# Questions about a minibinder for a bacterial HPr domain-containing protein

The target is a bacterial HPr domain-containing protein.

Target sequence: MKEKIIVVLNKMGLHARPTAMLVQITNGYQSTVKILKDDFEVDAKSIMGIMTLAAGQGSKLNFVADGPDENEVLVAIENFFKSQFGE

Starting binder sequence: SEVVRALERLFLRVLKELVEEIPDEAEVRKAGRQLISEFLRAIGVKSPEARRMFEELLEELIRERNQ

The two are predicted to dock like this:
């Protein structure tokens, strides 16, 4: 099990398009992935779950990955957020 | 129920946002179908008829965007 704190840099936050893109990434890995924000926990493979976080710019998200590719999925997530969702 | 109605409102809002924000039709259909599955599972509905109804709604939203 590995975890990483990632800060949302995009001005529009984690809105529907980047949420769908994030789920497309996490669905490509075998590991379970959870997001912890302000004592809420959601499945990072769930579009509705992620949208309930209402993660705006500056939000600190703790991604928790557990599985055979846990390091790889965290790297992919970090790179996605660094690119500001390709926006 | 109050929970089911809240989930329905969230579902509809997210579905409309996906259609508005994702220009590629194949990508929005993929995301939209997953969202439909998540919603139906959350409210305990396994009806193929209900799934078809929401998939038709997705297609209608895509058509309206293209107008």
């Amino acid at each position: 099990m590995k975890e990483k704190i990632i800060v949302v840099l995009n001005k529009m936050g984690l809105h529907a398009r980047p949420t769908a893109m994030l789920v497309q990434i996490t669905n490509g890995y075998q590991s379970t992935v959870k997001i912890l924000k302000d004592d809420f926990e959601v499945d990072a493979k769930s579009i509705m779950g992620i949208m309930t976080l209402a993660a705006g710019q500056g939000s600190k998200l703790n991604f928790v990955a557990d599985g055979p590719d846990e390091n790889e999925v965290l790297v992919a997530i970090e790179n996605f957020f660094k690119s500001q969702f390709g926006e | 129920s109050e929970v089911v109605r809240a989930l329905e409102r969230l579902f509809l809002r997210v579905l409309k946002e996906l259609v508005e924000e994702i220009p590629d039709e194949a990508e929005v259909r993929k995301a939209g179908r997953q969202l439909i599955s998540e919603f139906l599972r959350a409210i305990g509905v396994k009806s193929p008829e209900a799934r078809r109804m929401f998939e038709e709604l997705l297609e209608e939203l895509i058509r309206e965007r293209n107008q």

All structures and binding outcomes here are computed predictions, not measurements.

## Helix 1 and its neighbours

Is there any predicted binding penalty from E17W? Yes, a large one. In helix 1 of the starting binder, our template, Glu17 only grazes target Ala16 and Met51. With tryptophan there, no reliable binding position emerges. The bulky ring may not fit, or the lost charge may matter; such light contacts cannot settle it.

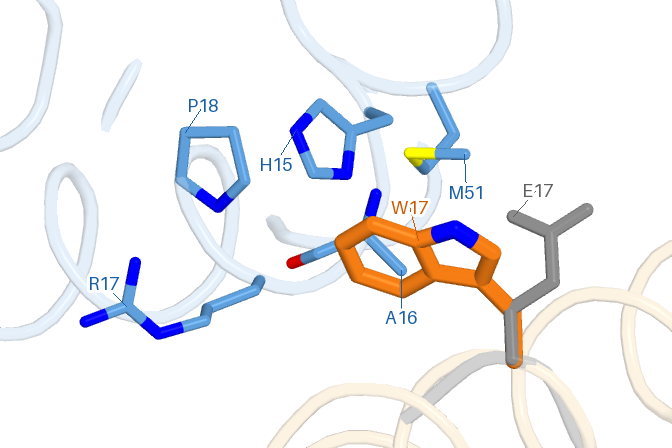
E17W overlaid on the template's pose, with the old side chain gray, the new one orange, and target His15, Ala16, Arg17, Pro18 and Met51 blue. These views use one predicted model apiece and draw its polar contacts as dashes; the discussion ignores those that don't recur across predictions.

Does a variant with L10M, V14W, E21Y and E38Q hold the target as well as the template? No, its predicted hold is far weaker, and its placement uncertain. In the template, Leu10 and Val14 rest against target Met48 and Met51, respectively. Binder Glu21 hydrogen-bonds to target His15, Glu38 to target Ser46, and both to nearby target backbone. With all these positions disturbed together, no single mutation takes the blame.

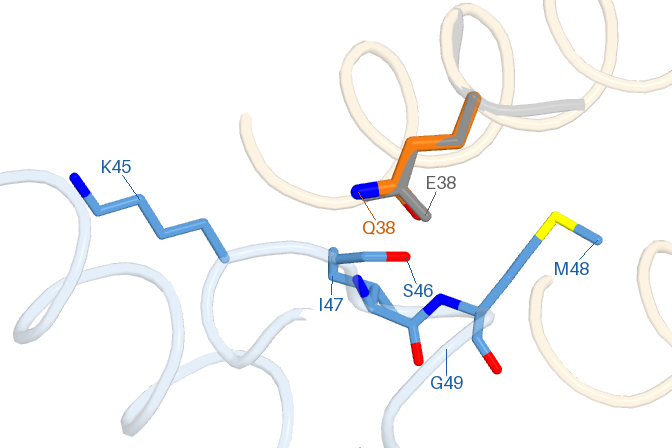
E38Q overlaid on the template's pose, beside target Ser46, Ile47 and Met48.

True or false: R33K costs the binder some predicted binding. False; it stays about the same. Neither arginine nor lysine at this helix 2 position keeps contact with the target, and both are positive, which probably explains the indifference. The template keeps Arg33.

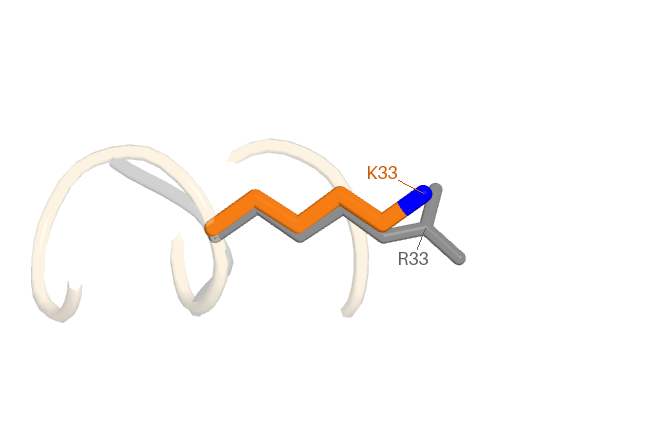
R33K, with no target residue near enough to draw.

## Around target Ser46 and Ala16

Does E38F carry a predicted penalty? Yes, a heavy one. From helix 2, binder Glu38 hydrogen-bonds to target Ser46 and the backbone of Ile47 and Met48. A carboxylate suits hydroxyl and backbone NH donors, whereas phenylalanine cannot replace those bonds. That is plausibly why the variant finds no dependable docking position.

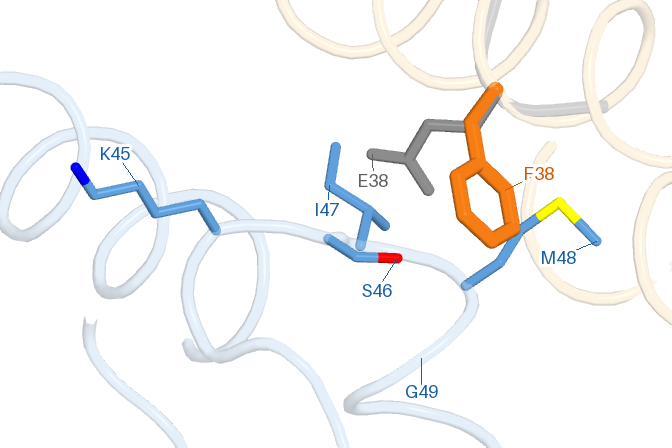
E38F superimposed on the template's pose, with target Lys45 through Gly49.

Is the target held just as well after L18Y? No, far less well in the prediction. Binder Leu18, in helix 1, lies against target Ala16, a simple pairing of nonpolar side chains. Tyrosine leaves the complex poorly defined, perhaps because its longer, hydroxyl-tipped ring has no room there.

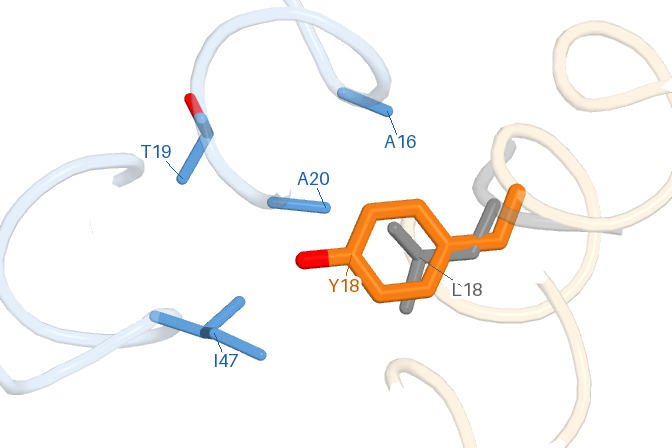
L18Y among target Ala16, Thr19, Ala20 and Ile47.

True or false: combining L7M, E21Q, Q34R and F39N sacrifices binding. True; the predicted loss is large, with no trustworthy pose. Binder Leu7 and Phe39 only brush target Met48, but Glu21 bonds to target His15, and Gln34 to target Asn27 and the Lys45 backbone. Altering those polar partners could be responsible, as could weakening the binder's fold by trading phenylalanine for asparagine.

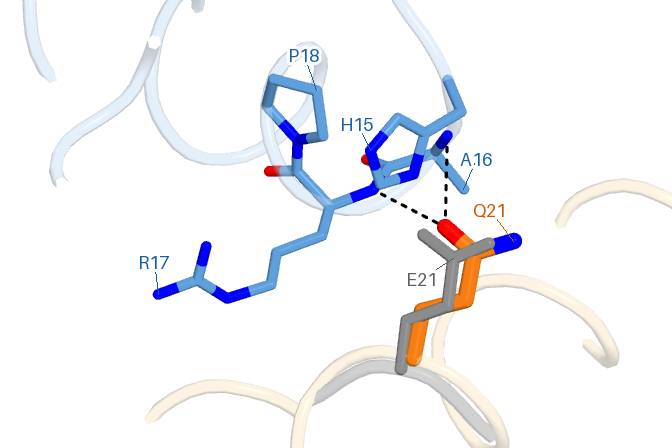
E21Q beside target His15, Ala16, Arg17 and Pro18.

Any penalty from L7R, E17W, L18M and I22V together? Yes, a severe one is predicted, and the binder cannot be placed reliably. The mutations alter binder Leu18, against target Ala16, and loop residue Ile22, against target Arg17, and put a charge near target Met48. Since E17W is very damaging alone, we learn little about its companions.

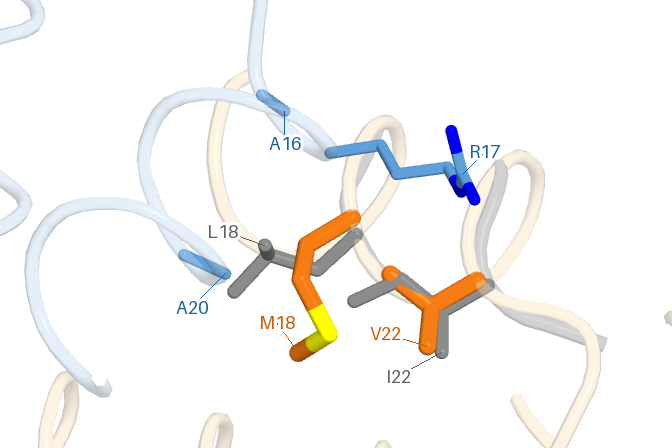
L18M and I22V overlaid on the template's pose, near target Ala16, Arg17 and Ala20.

Does the E21P variant keep the template's grip? No, its computed grip is far poorer and its pose uncertain. Binder Glu21 hydrogen-bonds to target His15 and the backbone of Ala16 and Arg17, at the start of a helix, where negative charge is generally welcome. Proline offers no such bonds and may also distort binder helix 1.

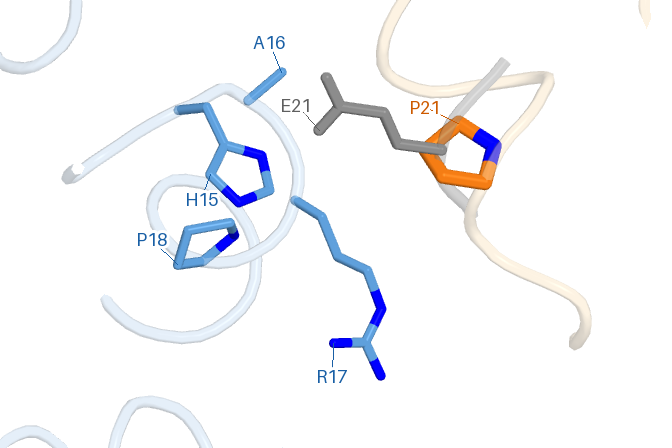
E21P facing target His15, Ala16, Arg17 and Pro18.

True or false: E38D gives up some binding. True, and the predicted loss is large. Binder Asp38 still bonds to the backbone of target Ile47, but no longer to Ser46 or the Met48 backbone. Binder Gln34 also loses its bond to the target's Lys45 backbone. New packing, by binder Leu7 and Phe11 on target Met48 and binder Lys30 on target Gln24, does not compensate. Aspartate keeps the charge but is one carbon shorter, so reach appears to matter.

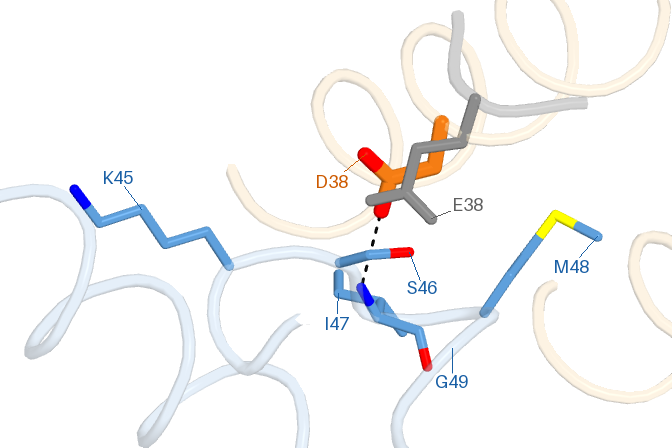
E38D alongside target Ser46, Ile47 and Met48.

## Along target Ser46 to Thr52

Is there a binding penalty from V14T? None; the prediction is a bonus. In helix 1, binder Val14 packs against target Met51, whereas Thr14 only skims Ala16, Ile47 and Met51. Threonine keeps valine's branched shape while swapping a methyl for a hydroxyl, but no new hydrogen bond to the target appears, so the contacts leave the gain unexplained. This variant becomes the template.

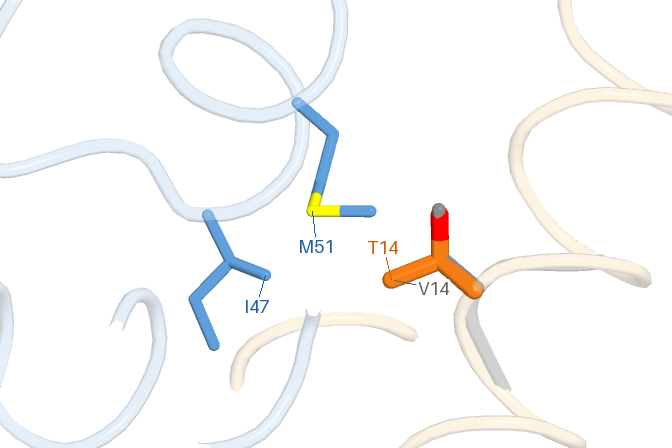
V14T near target Ile47 and Met51.

Does this template hold on as well with E38H? No, predicted binding falls steeply, and no clear pose remains. Histidine can form hydrogen bonds, but its mostly neutral ring presumably cannot reproduce the way glutamate meets target Ser46 and the adjoining backbone.

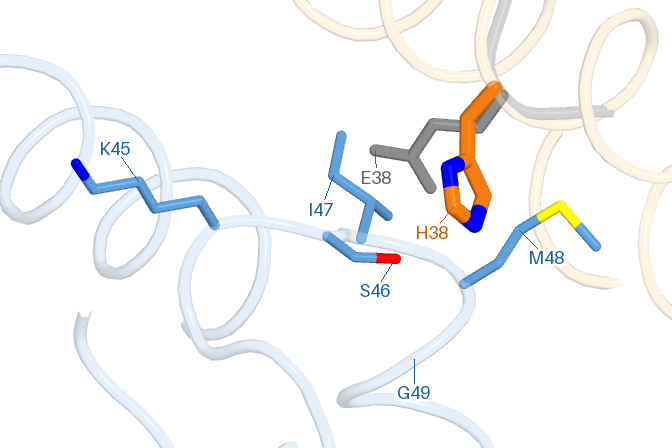
E38H laid over the template's pose, with target Lys45 through Gly49.

True or false: R13K, E38D, R52K and F54L together cost binding. True, by a wide predicted margin. Binder positions 13, 52 and 54 make no lasting target contact before or after, while Asp38 again misses the bonds to target Ser46 and the Met48 backbone. Binder Glu21 and Gln34 lose their bonds to the backbone of target Ala16 and Lys45, although Leu7 and Leu10 gain packing. Given its effect alone, E38D is the likeliest cause.

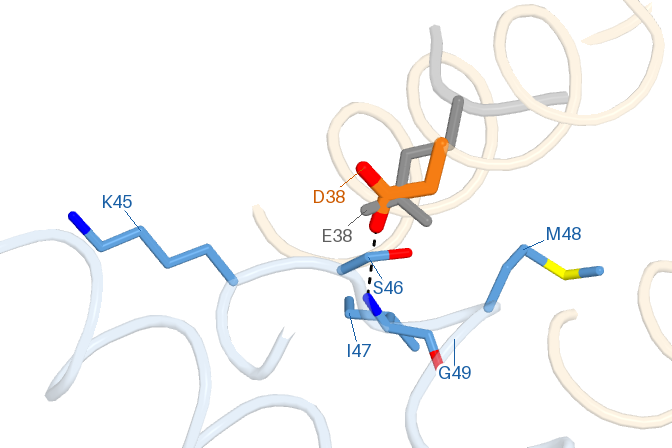
E38D in the combined variant, next to target Ser46, Ile47 and Met48.

Any predicted penalty from L35F? Yes, a large one. In helix 2, binder Phe35 touches target Ile47 and Met48, as leucine does. Elsewhere, binder Thr14 gains packing against target Met51, but Leu10 loses its packing against target Met48 and Gln34 its bond to target Asn27. The larger ring seems to keep its own partners at its neighbours' expense.

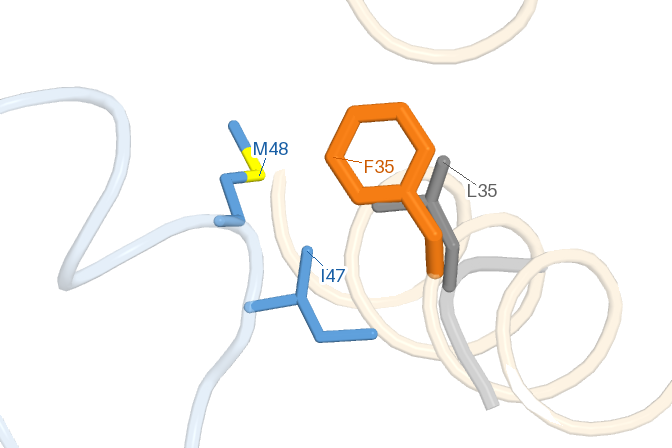
L35F with target Ile47 and Met48.

Does a variant carrying L10F, E25D, R41E and L57E hold the target as well as before? Yes, and it is predicted to hold better. Where binder Leu10 meets only target Met48, Phe10 spreads across Met48, Met51 and Thr52, and aromatic rings generally pair well with methionine. The other mutations, in helices 2 and 3, make no sustained target contact, though they leave the binder more negative. Phe10 is a tempting explanation, but no variant isolates it. All four mutations join the template.

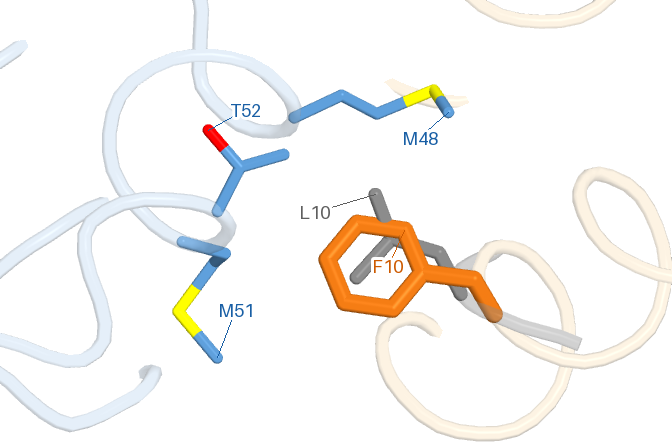
L10F beside target Met48, Met51 and Thr52.

True or false: T14L, I22L, A31L and F39L weaken binding. True; predicted binding drops sharply, leaving no convincing pose. In this template, Thr14 sits against target Met51 and Ile22 against target Arg17. Binder Ala31 lightly touches target Ala20 and Ile47, as Phe39 does Met48. Larger side chains at 14 and 31 could crowd the interface, though the effects cannot be separated.

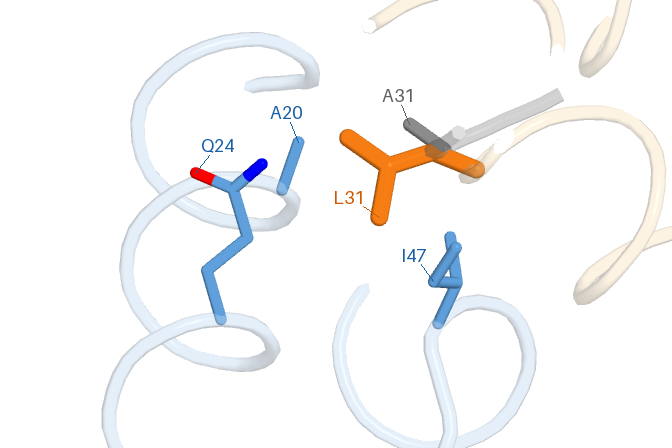
A31L among target Ala20, Gln24 and Ile47.

Do F10H, E17R, L18F and L35R bring a penalty? Yes, a large predicted one, with the docking unresolved. Binder Phe10 and Leu35 cover the target's nonpolar Ile47, Met48 and Met51 between them, so histidine and arginine are probably poor replacements. A reversed charge at 17 and added bulk at 18, both near target Ala16, may contribute.

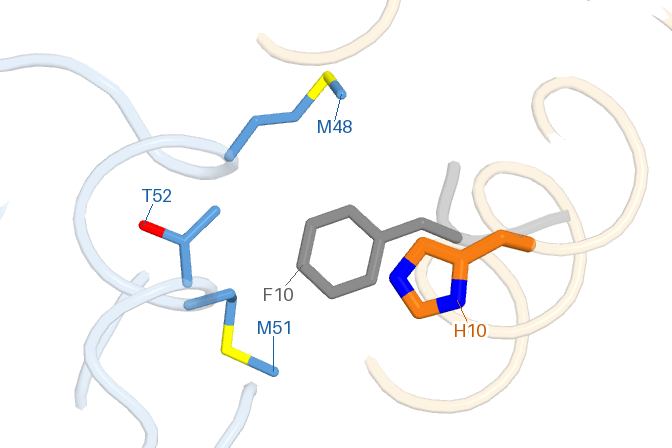
F10H overlaid on the template's pose, near target Met48, Met51 and Thr52.

## Behind the contact surface

Does the F54R variant hold on as well as the template? Yes, and even better in the prediction. Neither residue at this helix 3 position stays in contact with the target, so contacts do not explain the gain. An effect on the binder's fold or overall charge is possible. Arg54 is carried forward.

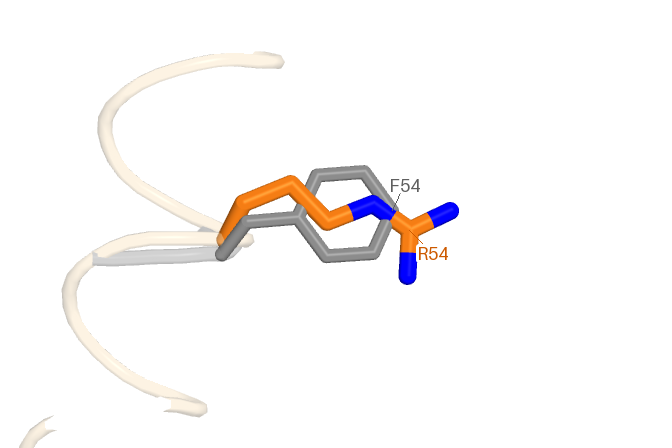
F54R, with no target residue within drawing range.

True or false: V4I, S37K, A50V and R63K cost the binder some binding. True, a great deal by prediction. These positions span all three helices, and none maintains target contact before or after. Isoleucine and valine are branched close to the backbone and could disturb helix packing, but that is conjecture. The template stays unchanged.

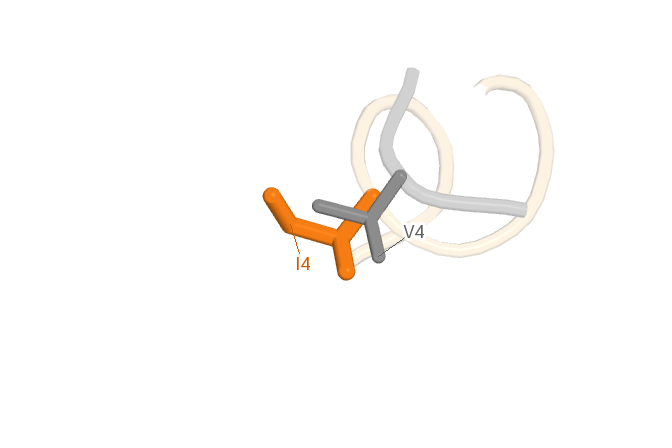
V4I, with no target residue close enough to show.

## The interface as a whole

The best design carries L10F, V14T, E25D, R41E, F54R and L57E. It is predicted to bind far better than the starting binder, with a confidently modelled interface.

Final binder sequence: SEVVRALERFFLRTLKELVEEIPDDAEVRKAGRQLISEFLEAIGVKSPEARRMREEELEELIRERNQ

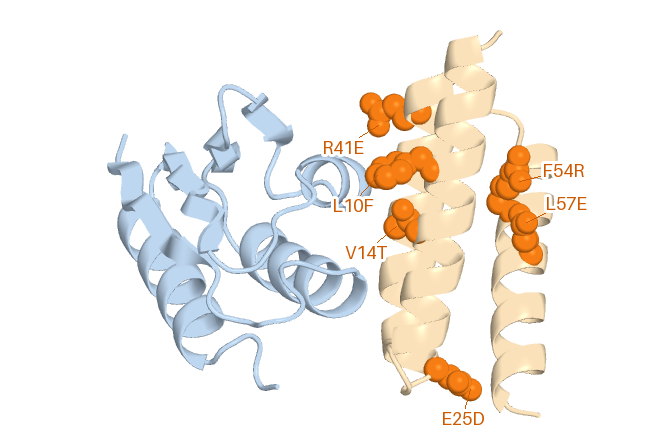
The final complex, with the target pale blue, the binder pale orange and side chains that differ from the start as orange spheres.

So what does this target want? The predictions favor two glutamate anchors, each at the start of a target helix. Binder Glu38 bonds to target Ser46 and the Ile47 and Met48 backbone, and aspartate, histidine and phenylalanine each fare far worse there. Binder Glu21 bonds to target His15 and the Ala16 and Arg17 backbone, though only proline is tested alone in its place. Binder Gln34 adds polar links to target Asn27 and the Lys45 backbone.

Around these anchors, the predictions favor closely fitted nonpolar side chains: binder Leu18 against target Ala16, Ile22 against Arg17, Leu35 against Ile47 and Met48, and Phe10 across Met48, Met51 and Thr52. They also prefer threonine to valine at binder position 14, and arginine to phenylalanine at 54, for reasons the contacts do not reveal. They argue against disturbing either glutamate, and against tryptophan at 17, tyrosine at 18 or phenylalanine at 35.